# Nanobody substitutions against serine and arginine rich splicing factor 11

The target is serine and arginine rich splicing factor 11, from Euteleosteomorpha.

Target sequence: MNCTTNVVQVTNVSPSTTSEQMRMLFGFLGTIEELKLFPPDESPLPVTSRVCFVKFQESESVGVSQHLTNTVFVDRALIVVPFAEEGKSRAPSLMAESGPLPANRGL

Starting nanobody, numbered sequentially: QVQLVESGGGSVQAGGSLRLSCAASGSTSSIGVVGWFRQAPGKEREGVAALVRSIDITYYANSVKGRFTVSLDNAKNTVYLQMNSLKPEDTALYYCAASVAKEGMIFRPSFYQYWGQGTQVTVSA

Co-folded model of the target and the binder:
């Protein structure tokens, strides 16, 4: 658990960044099983930043995606860290119940 | 269908610079991603940088970020790797690779269908 995860937390995401932009960026670092952007694209809430969770098919992508830390995307540098799936309701593992994600039940 | 030829390798002292070239020929319009890999003796081939043309973003391994820069000359079908502030641990055989895929894991060698034969970079202390 604490040494292996398929999920990254991405913070310092521009409020103008969409979930599709995040999918395009992270999709070249691994196959994405789920992606959640908070607040969602359609949210009217005024925020100064967004948080994105990306669940990859393979845990190798978690290590590789950390290469994007301090990379400017849209208007600010991203922070990418591994995310423990247990204990977080925002984690993409809850999203796996809504789709065909064979390894995400109980993650 | 696509041929890749690297050039520009050589020997330099630590702190020096080199510019590698990857000239592409053949059906190059289908290429969506160009990657640079390196392999030191006794080590596995590792991804160094990759340019994704569809989104115009270059990804860098943390070990080279801030020191290496990828650029593309479309008129010459050539991708460059500018290597600055070279260190002895950068010593390796450097490969250019190209992929027609529109998604996938760009730091994995299996993502790439076309490979050059490599150019040697040697950095002395």
């Amino acid at each position: 658990m604490n040494c292996t995860t398929n999920v990254v937390q991405v913070t310092n995401v521009s409020p103008s960044t969409t979930s599709e932009q995040m999918r395009m960026l992270f999709g070249f670092l691994g196959t994405i099983e789920e992606l959640k952007l908070f607040p969602p694209d359609e949210s009217p809430l005024p925020v100064t930043s967004r948080v994105c969770f990306v669940k990859f098919q393979e845990s190798e992508s978690v290590g590789v995606s950390q290469h994007l830390t301090n990379t400017v995307f849209v208007d600010r540098a991203l922070i990418v860290v591994p995310f423990a799936e247990e204990g977080k309701s925002r984690a993409p593992s809850l999203m796996a119940e809504s789709g065909p994600l064979p390894a995400n039940r109980g993650l | 269908q696509v041929q890749l030829v690297e050039s520009g390798g050589g020997s330099v002292q630590a702190g020096g610079s080199l510019r590698l070239s990857c000239a592409a020929s053949g059906s190059t319009s289908s290429i969506g991603v160009v990657g640079w890999f390196r392999q030191a003796p006794g080590k596995e081939r590792e991804g160094v940088a990759a340019l994704v043309r569809s989104i115009d973003i270059t990804y860098y391994a943390n070990s080279v970020k801030g020191r290496f820069t990828v650029s593309l000359d479309n008129a010459k079908n050539t991708v460059y790797l500018q290597m600055n502030s070279l260190k002895p641990e950068d010593t390796a055989l450097y490969y250019c690779a190209a992929s027609v895929a529109k998604e996938g894991m760009i730091f994995r060698p299996s993502f790439y269908q076309y490979w050059g034969q490599g150019t040697q970079v040697t950095v002395s202390a």

All structures and binding outcomes here are computed, and none has been measured.

## Step 1: I to V at position 57

In CDR2, I57 rests against target L25 and F73. How does V affect predicted binding relative to the template, the best design so far?

Result: Neutral; the starting design remains the template. V keeps both contacts, so the extra carbon seems dispensable.

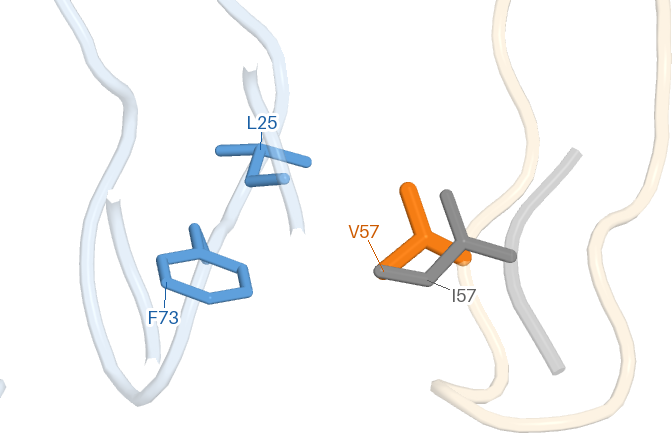
I (gray) to V (orange) at position 57, with target L25 and F73 (blue). Only one of the repeated predictions is pictured each time, with dashes for its possible hydrogen bonds; the description keeps to bonds found in a majority of the models.

## Step 2: I to P at position 106

In CDR3, I106 touches target F28 and L29 and hydrogen-bonds to F28, backbone to backbone. Is the P variant expected to bind better or worse?

Result: Far worse, with no reliable pose. P lacks a backbone NH and restricts the loop, probably disrupting that bond.

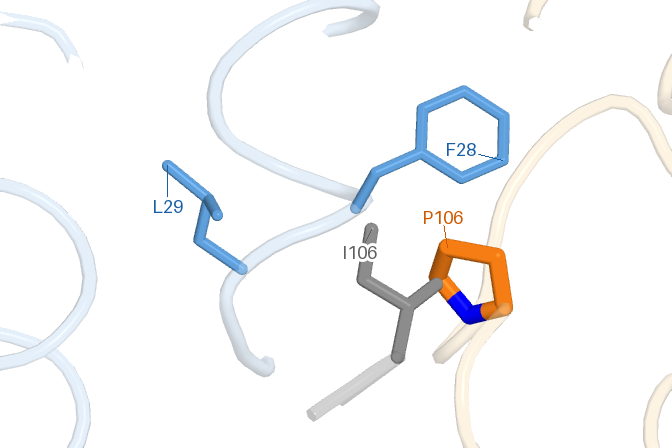
I to P at position 106, with target F28 and L29.

## Step 3: I to L at position 106

L moves the branch point of the side chain touching target F28 and L29. Does predicted affinity improve?

Result: Yes, and this becomes the template. L106 loses target L29 but keeps both F28 interactions. Binder V33 and F111 now reach F28, and binder G104 bonds to L29's backbone, suggesting a better-seated loop.

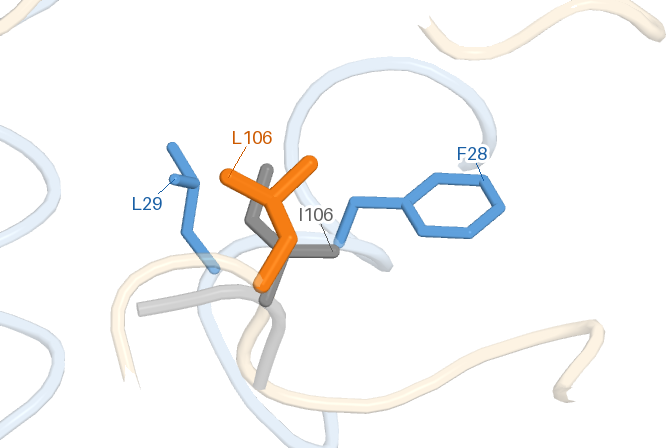
I to L at position 106, with target F28 and L29.

## Step 4: L to Y at position 106

Binder L106 holds target F28 through backbone and side chain. What is the predicted effect of Y?

Result: Strongly unfavourable. No dependable pose emerges, perhaps because the ring is too bulky here.

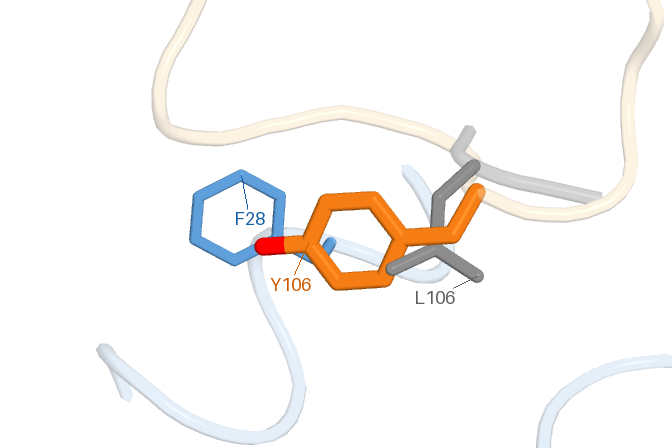
L to Y at position 106, overlaid on the template's pose beside target F28.

## Step 5: Y to V at position 59, M to L at position 105

CDR2's Y59 hydrogen-bonds to target L25's backbone and touches L25, L29 and L68. CDR3's M105 meets target L29, E60, S61 and V64. Is modelled binding better or worse?

Result: Far worse. V59 loses the bond and touches target H67 and L68, L105 meets only target L29 and G30, and binder F107 loses L29. Either shorter side chain could be responsible.

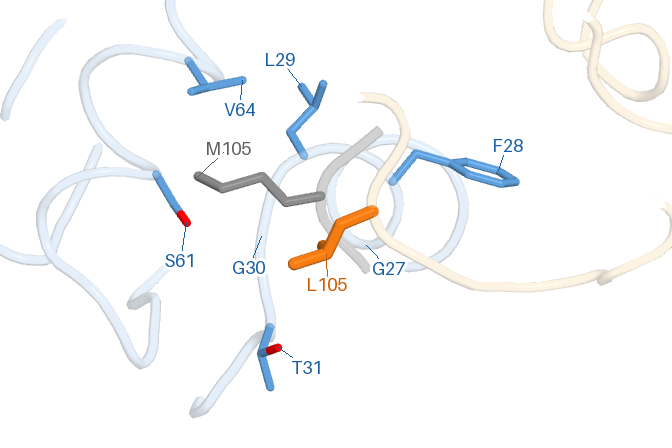
M to L at position 105, with target L29, G30, S61 and V64.

## Step 6: R to T at position 108

CDR3's R108 forms salt bridges with target E58 and E60. Does T improve predicted affinity?

Result: No, it drops sharply, and the pose is uncertain. Short, neutral T presumably cannot replace the charge pairing.

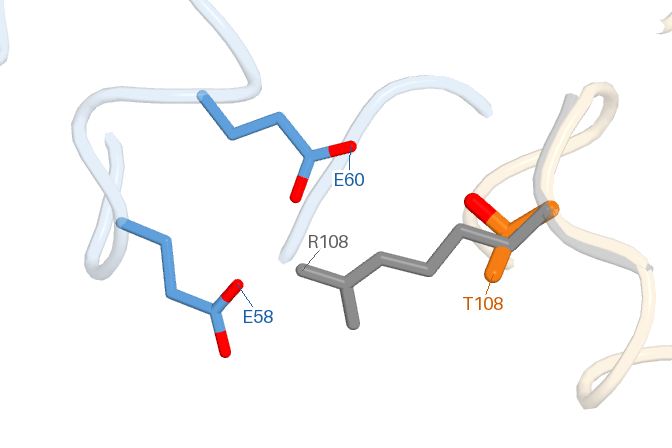
R to T at position 108, overlaid on the template's pose beside target E58 and E60.

## Step 7: D to N at position 56, K to R at position 102

CDR2's D56 has no lasting target contact, and CDR3's K102 grazes target F28. How does computed binding respond?

Result: It suffers. Neither position changes its contacts, though binder I55 loses target M24. The cause is unclear.

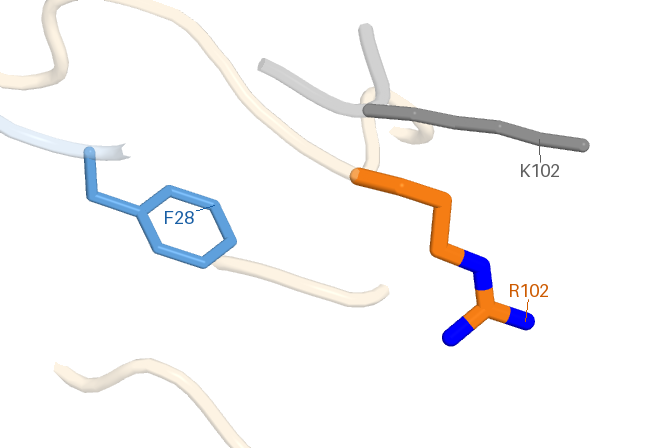
K to R at position 102, with target F28.

## Step 8: L to Y at position 106, F to W at position 107

Binder L106 holds target F28, while neighbouring F107 lies against target L29, V64 and H67. Is predicted binding better or worse?

Result: Far worse, without a trustworthy pose. Y106 alone does likewise, so W107 cannot be judged.

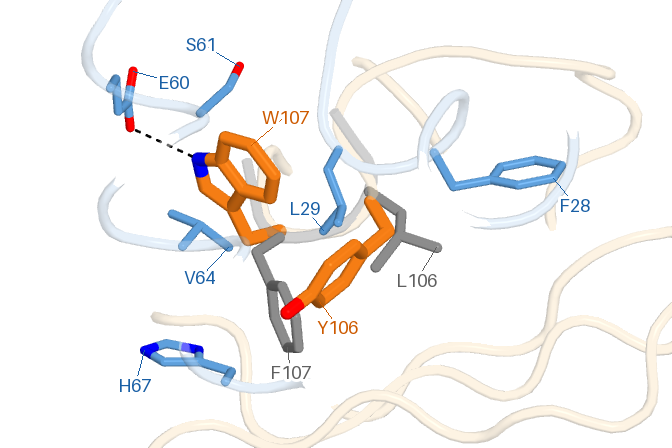
L to Y at position 106 and F to W at position 107, with target F28, L29, V64 and H67.

## Step 9: F to G at position 107

G removes the binder ring covering target L29, V64 and H67. Does expected affinity improve?

Result: No, it falls steeply, and no convincing pose remains. Lost hydrophobic contact and a floppier loop are likely reasons.

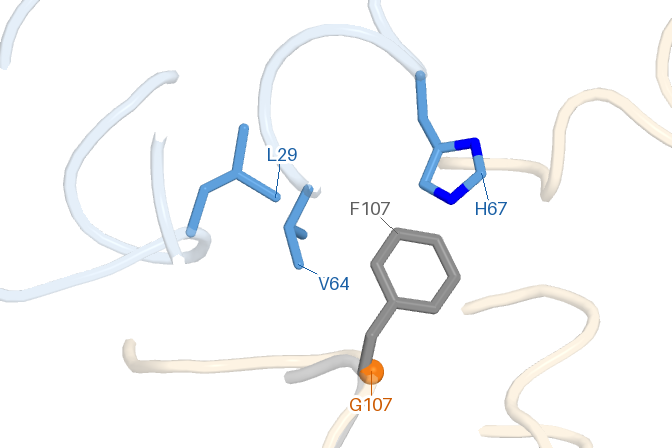
F to G at position 107, overlaid on the template's pose beside target L29, V64 and H67.

## Step 10: F to Y at position 107

Y adds a hydroxyl to the ring facing target L29, V64 and H67. What is the predicted effect?

Result: Favourable, and Y107 joins the template. Its partners are unchanged, leaving the gain unexplained, though the hydroxyl may suit a partly polar setting.

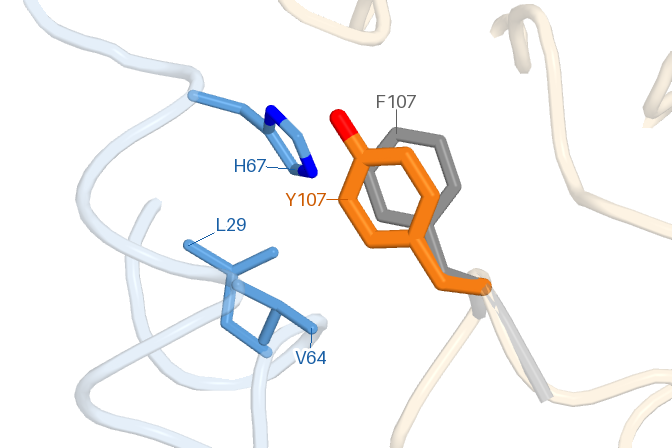
F to Y at position 107, with target L29, V64 and H67.

## Step 11: V to L at position 100

CDR3's V100 makes no consistent target contact. Is the L variant expected to bind better or worse?

Result: About the same, so the template keeps V. L likewise finds no steady partner, which probably explains why.

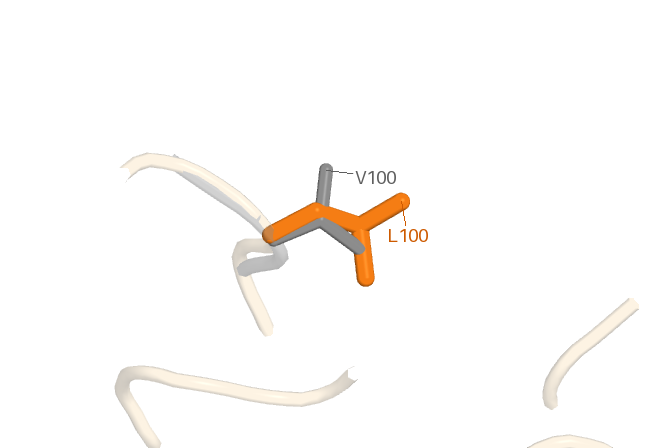
V to L at position 100, with no target residue close enough to draw.

## Step 12: G to N at position 32, Q to E at position 113

Neither CDR1's G32 nor CDR3's Q113 steadily touches the target. Does predicted affinity improve?

Result: Yes, and both substitutions are kept. N32 brushes target F28, while E113 stays out of contact. This explains little, and neither can be credited alone.

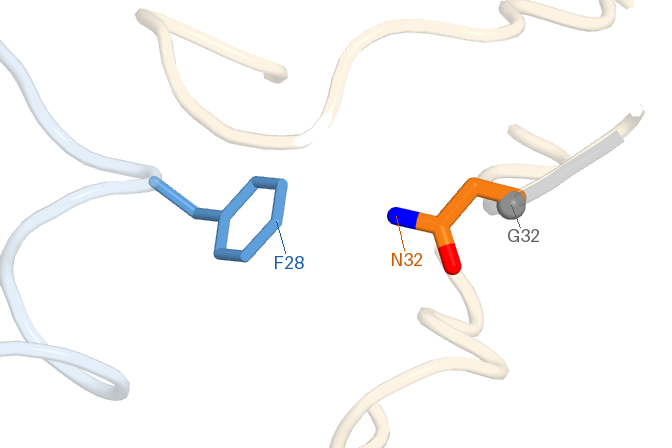
G to N at position 32, with target F28.

## Step 13: I to T at position 55, K to R at position 102

CDR2's I55 sits against target M24 and F28, and binder K102 skims F28. How does modelled binding respond?

Result: It suffers greatly. The pose shifts and both positions disengage. Binder I57 loses target F73, binder Y59 loses target F28, and framework N62 loses its bond to target H67. Polar T may remove a hydrophobic anchor, but R102 could contribute.

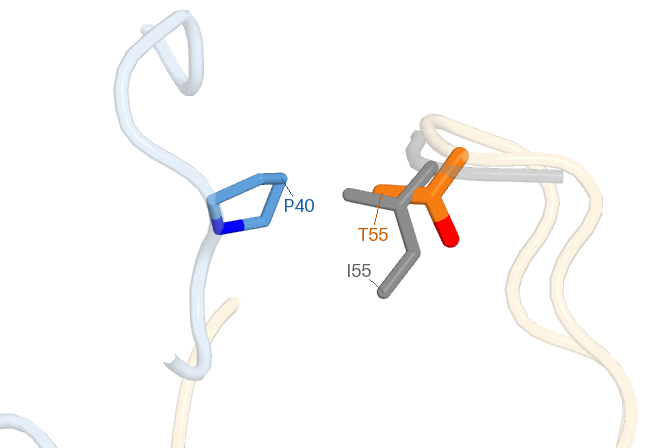
I to T at position 55, with the template overlaid on the new pose beside target P40.

## Step 14: I to E at position 55

Binder I55 contacts target M24 and F28. Is predicted binding better or worse with E?

Result: Far worse, with no reliable placement. A charge probably pays heavily to shed water against these nonpolar residues.

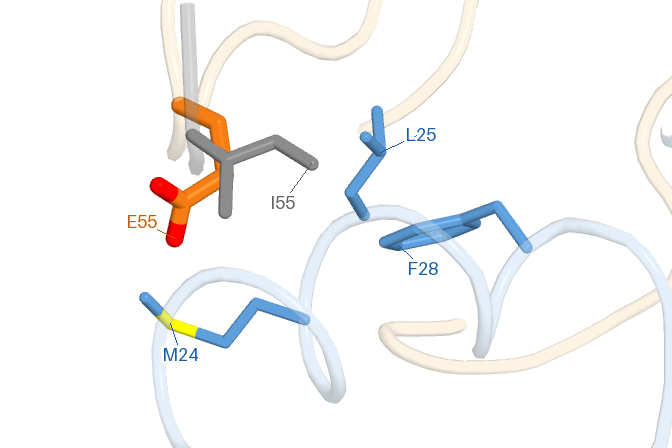
I to E at position 55, overlaid on the template's pose beside target M24, L25 and F28.

## Step 15: I to V at position 57, F to W at position 111

Binder I57 meets target L25 and F73, and CDR3's F111 meets target F28. Does computed affinity improve?

Result: Yes, and both enter the template. V57 only brushes its partners, while W111 stays on F28. Binder G104 gains a backbone bond to target G30, and binder L106 regains target L29. V57 alone is neutral in an earlier template, so the broader W ring is the likelier cause.

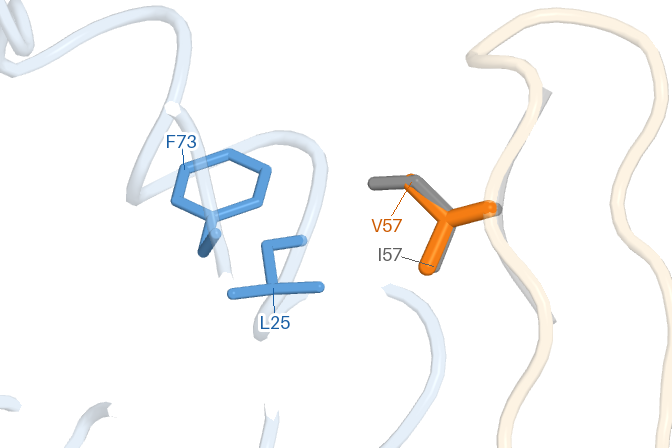
I to V at position 57, with target L25 and F73.

## Step 16: Y to L at position 59, L to M at position 106

Binder Y59 bonds to target L25 and touches L25, L29 and L68. Binder L106 holds target F28 and L29. What is the predicted effect?

Result: Strongly unfavourable. L59 retains only L68, and M106 only its F28 interactions. Binder G104 loses its bond to target G30, and binder M105 trades target L29 and E60 for G30. Losing Y59 plausibly matters, but neither substitution is isolated.

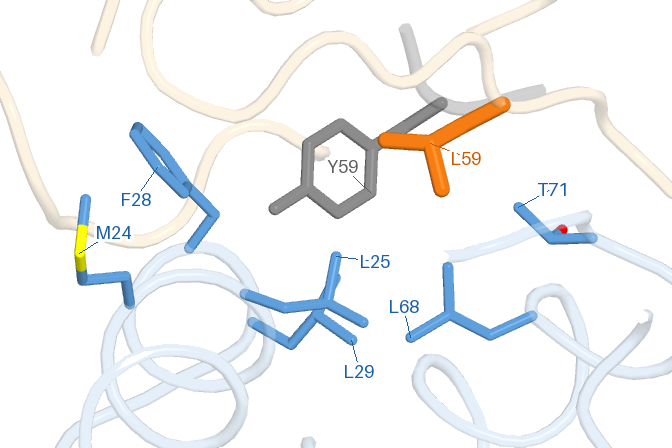
Y to L at position 59, with target L25, L29 and L68.

## Step 17: S to A at position 54, Y to F at position 59

CDR2's S54 lightly touches target F28, while binder Y59 bonds to target L25 amid the leucines. Without their hydroxyls, is predicted binding better or worse?

Result: Far worse. A54 disengages, and F59 keeps the leucine contacts but loses the bond. Binder M105 exchanges target L29, E60 and V64 for G30. Y59's hydroxyl probably matters, although A54 may contribute.

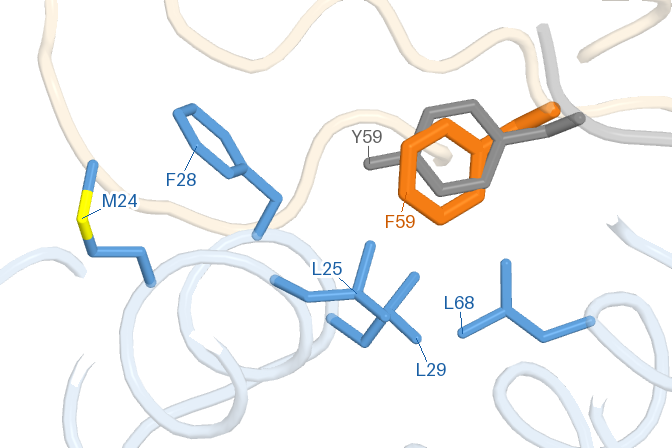
Y to F at position 59, with target L25, L29 and L68.

## What the predictions favour

The best design, from step 15, is predicted to bind far better than the start. It carries N32, V57, L106, Y107, W111 and E113.

Final sequence: QVQLVESGGGSVQAGGSLRLSCAASGSTSSINVVGWFRQAPGKEREGVAALVRSIDVTYYANSVKGRFTVSLDNAKNTVYLQMNSLKPEDTALYYCAASVAKEGMLYRPSWYEYWGQGTQVTVSA

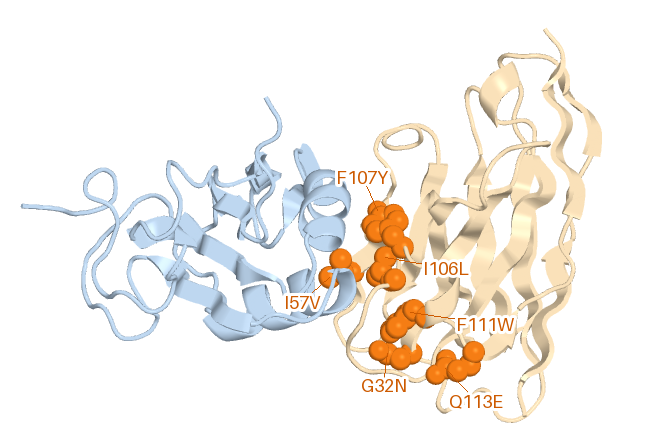
The final complex, with the target pale blue, the binder pale orange and substituted side chains as orange spheres.

The predictions favour surrounding target F28 with hydrophobic side chains: binder V33, V52, I55, L106 and W111. L does best among the residues tried at 106, and an aromatic ring at 107, preferably Y, covers target L29, V64 and H67, with binder M105 alongside.

Polar contacts appear to position this core. Binder Y59, G104 and L106 bond to the target backbone, framework N62 and K65 engage the region of target H67 and T69, and positive R108 pairs with target E58 and E60.

The predictions disfavour P or Y at 106, G at 107, T at 108 and E at 55. Replacing Y59 or introducing T55 or R102 also looks risky, though that evidence comes only from paired substitutions.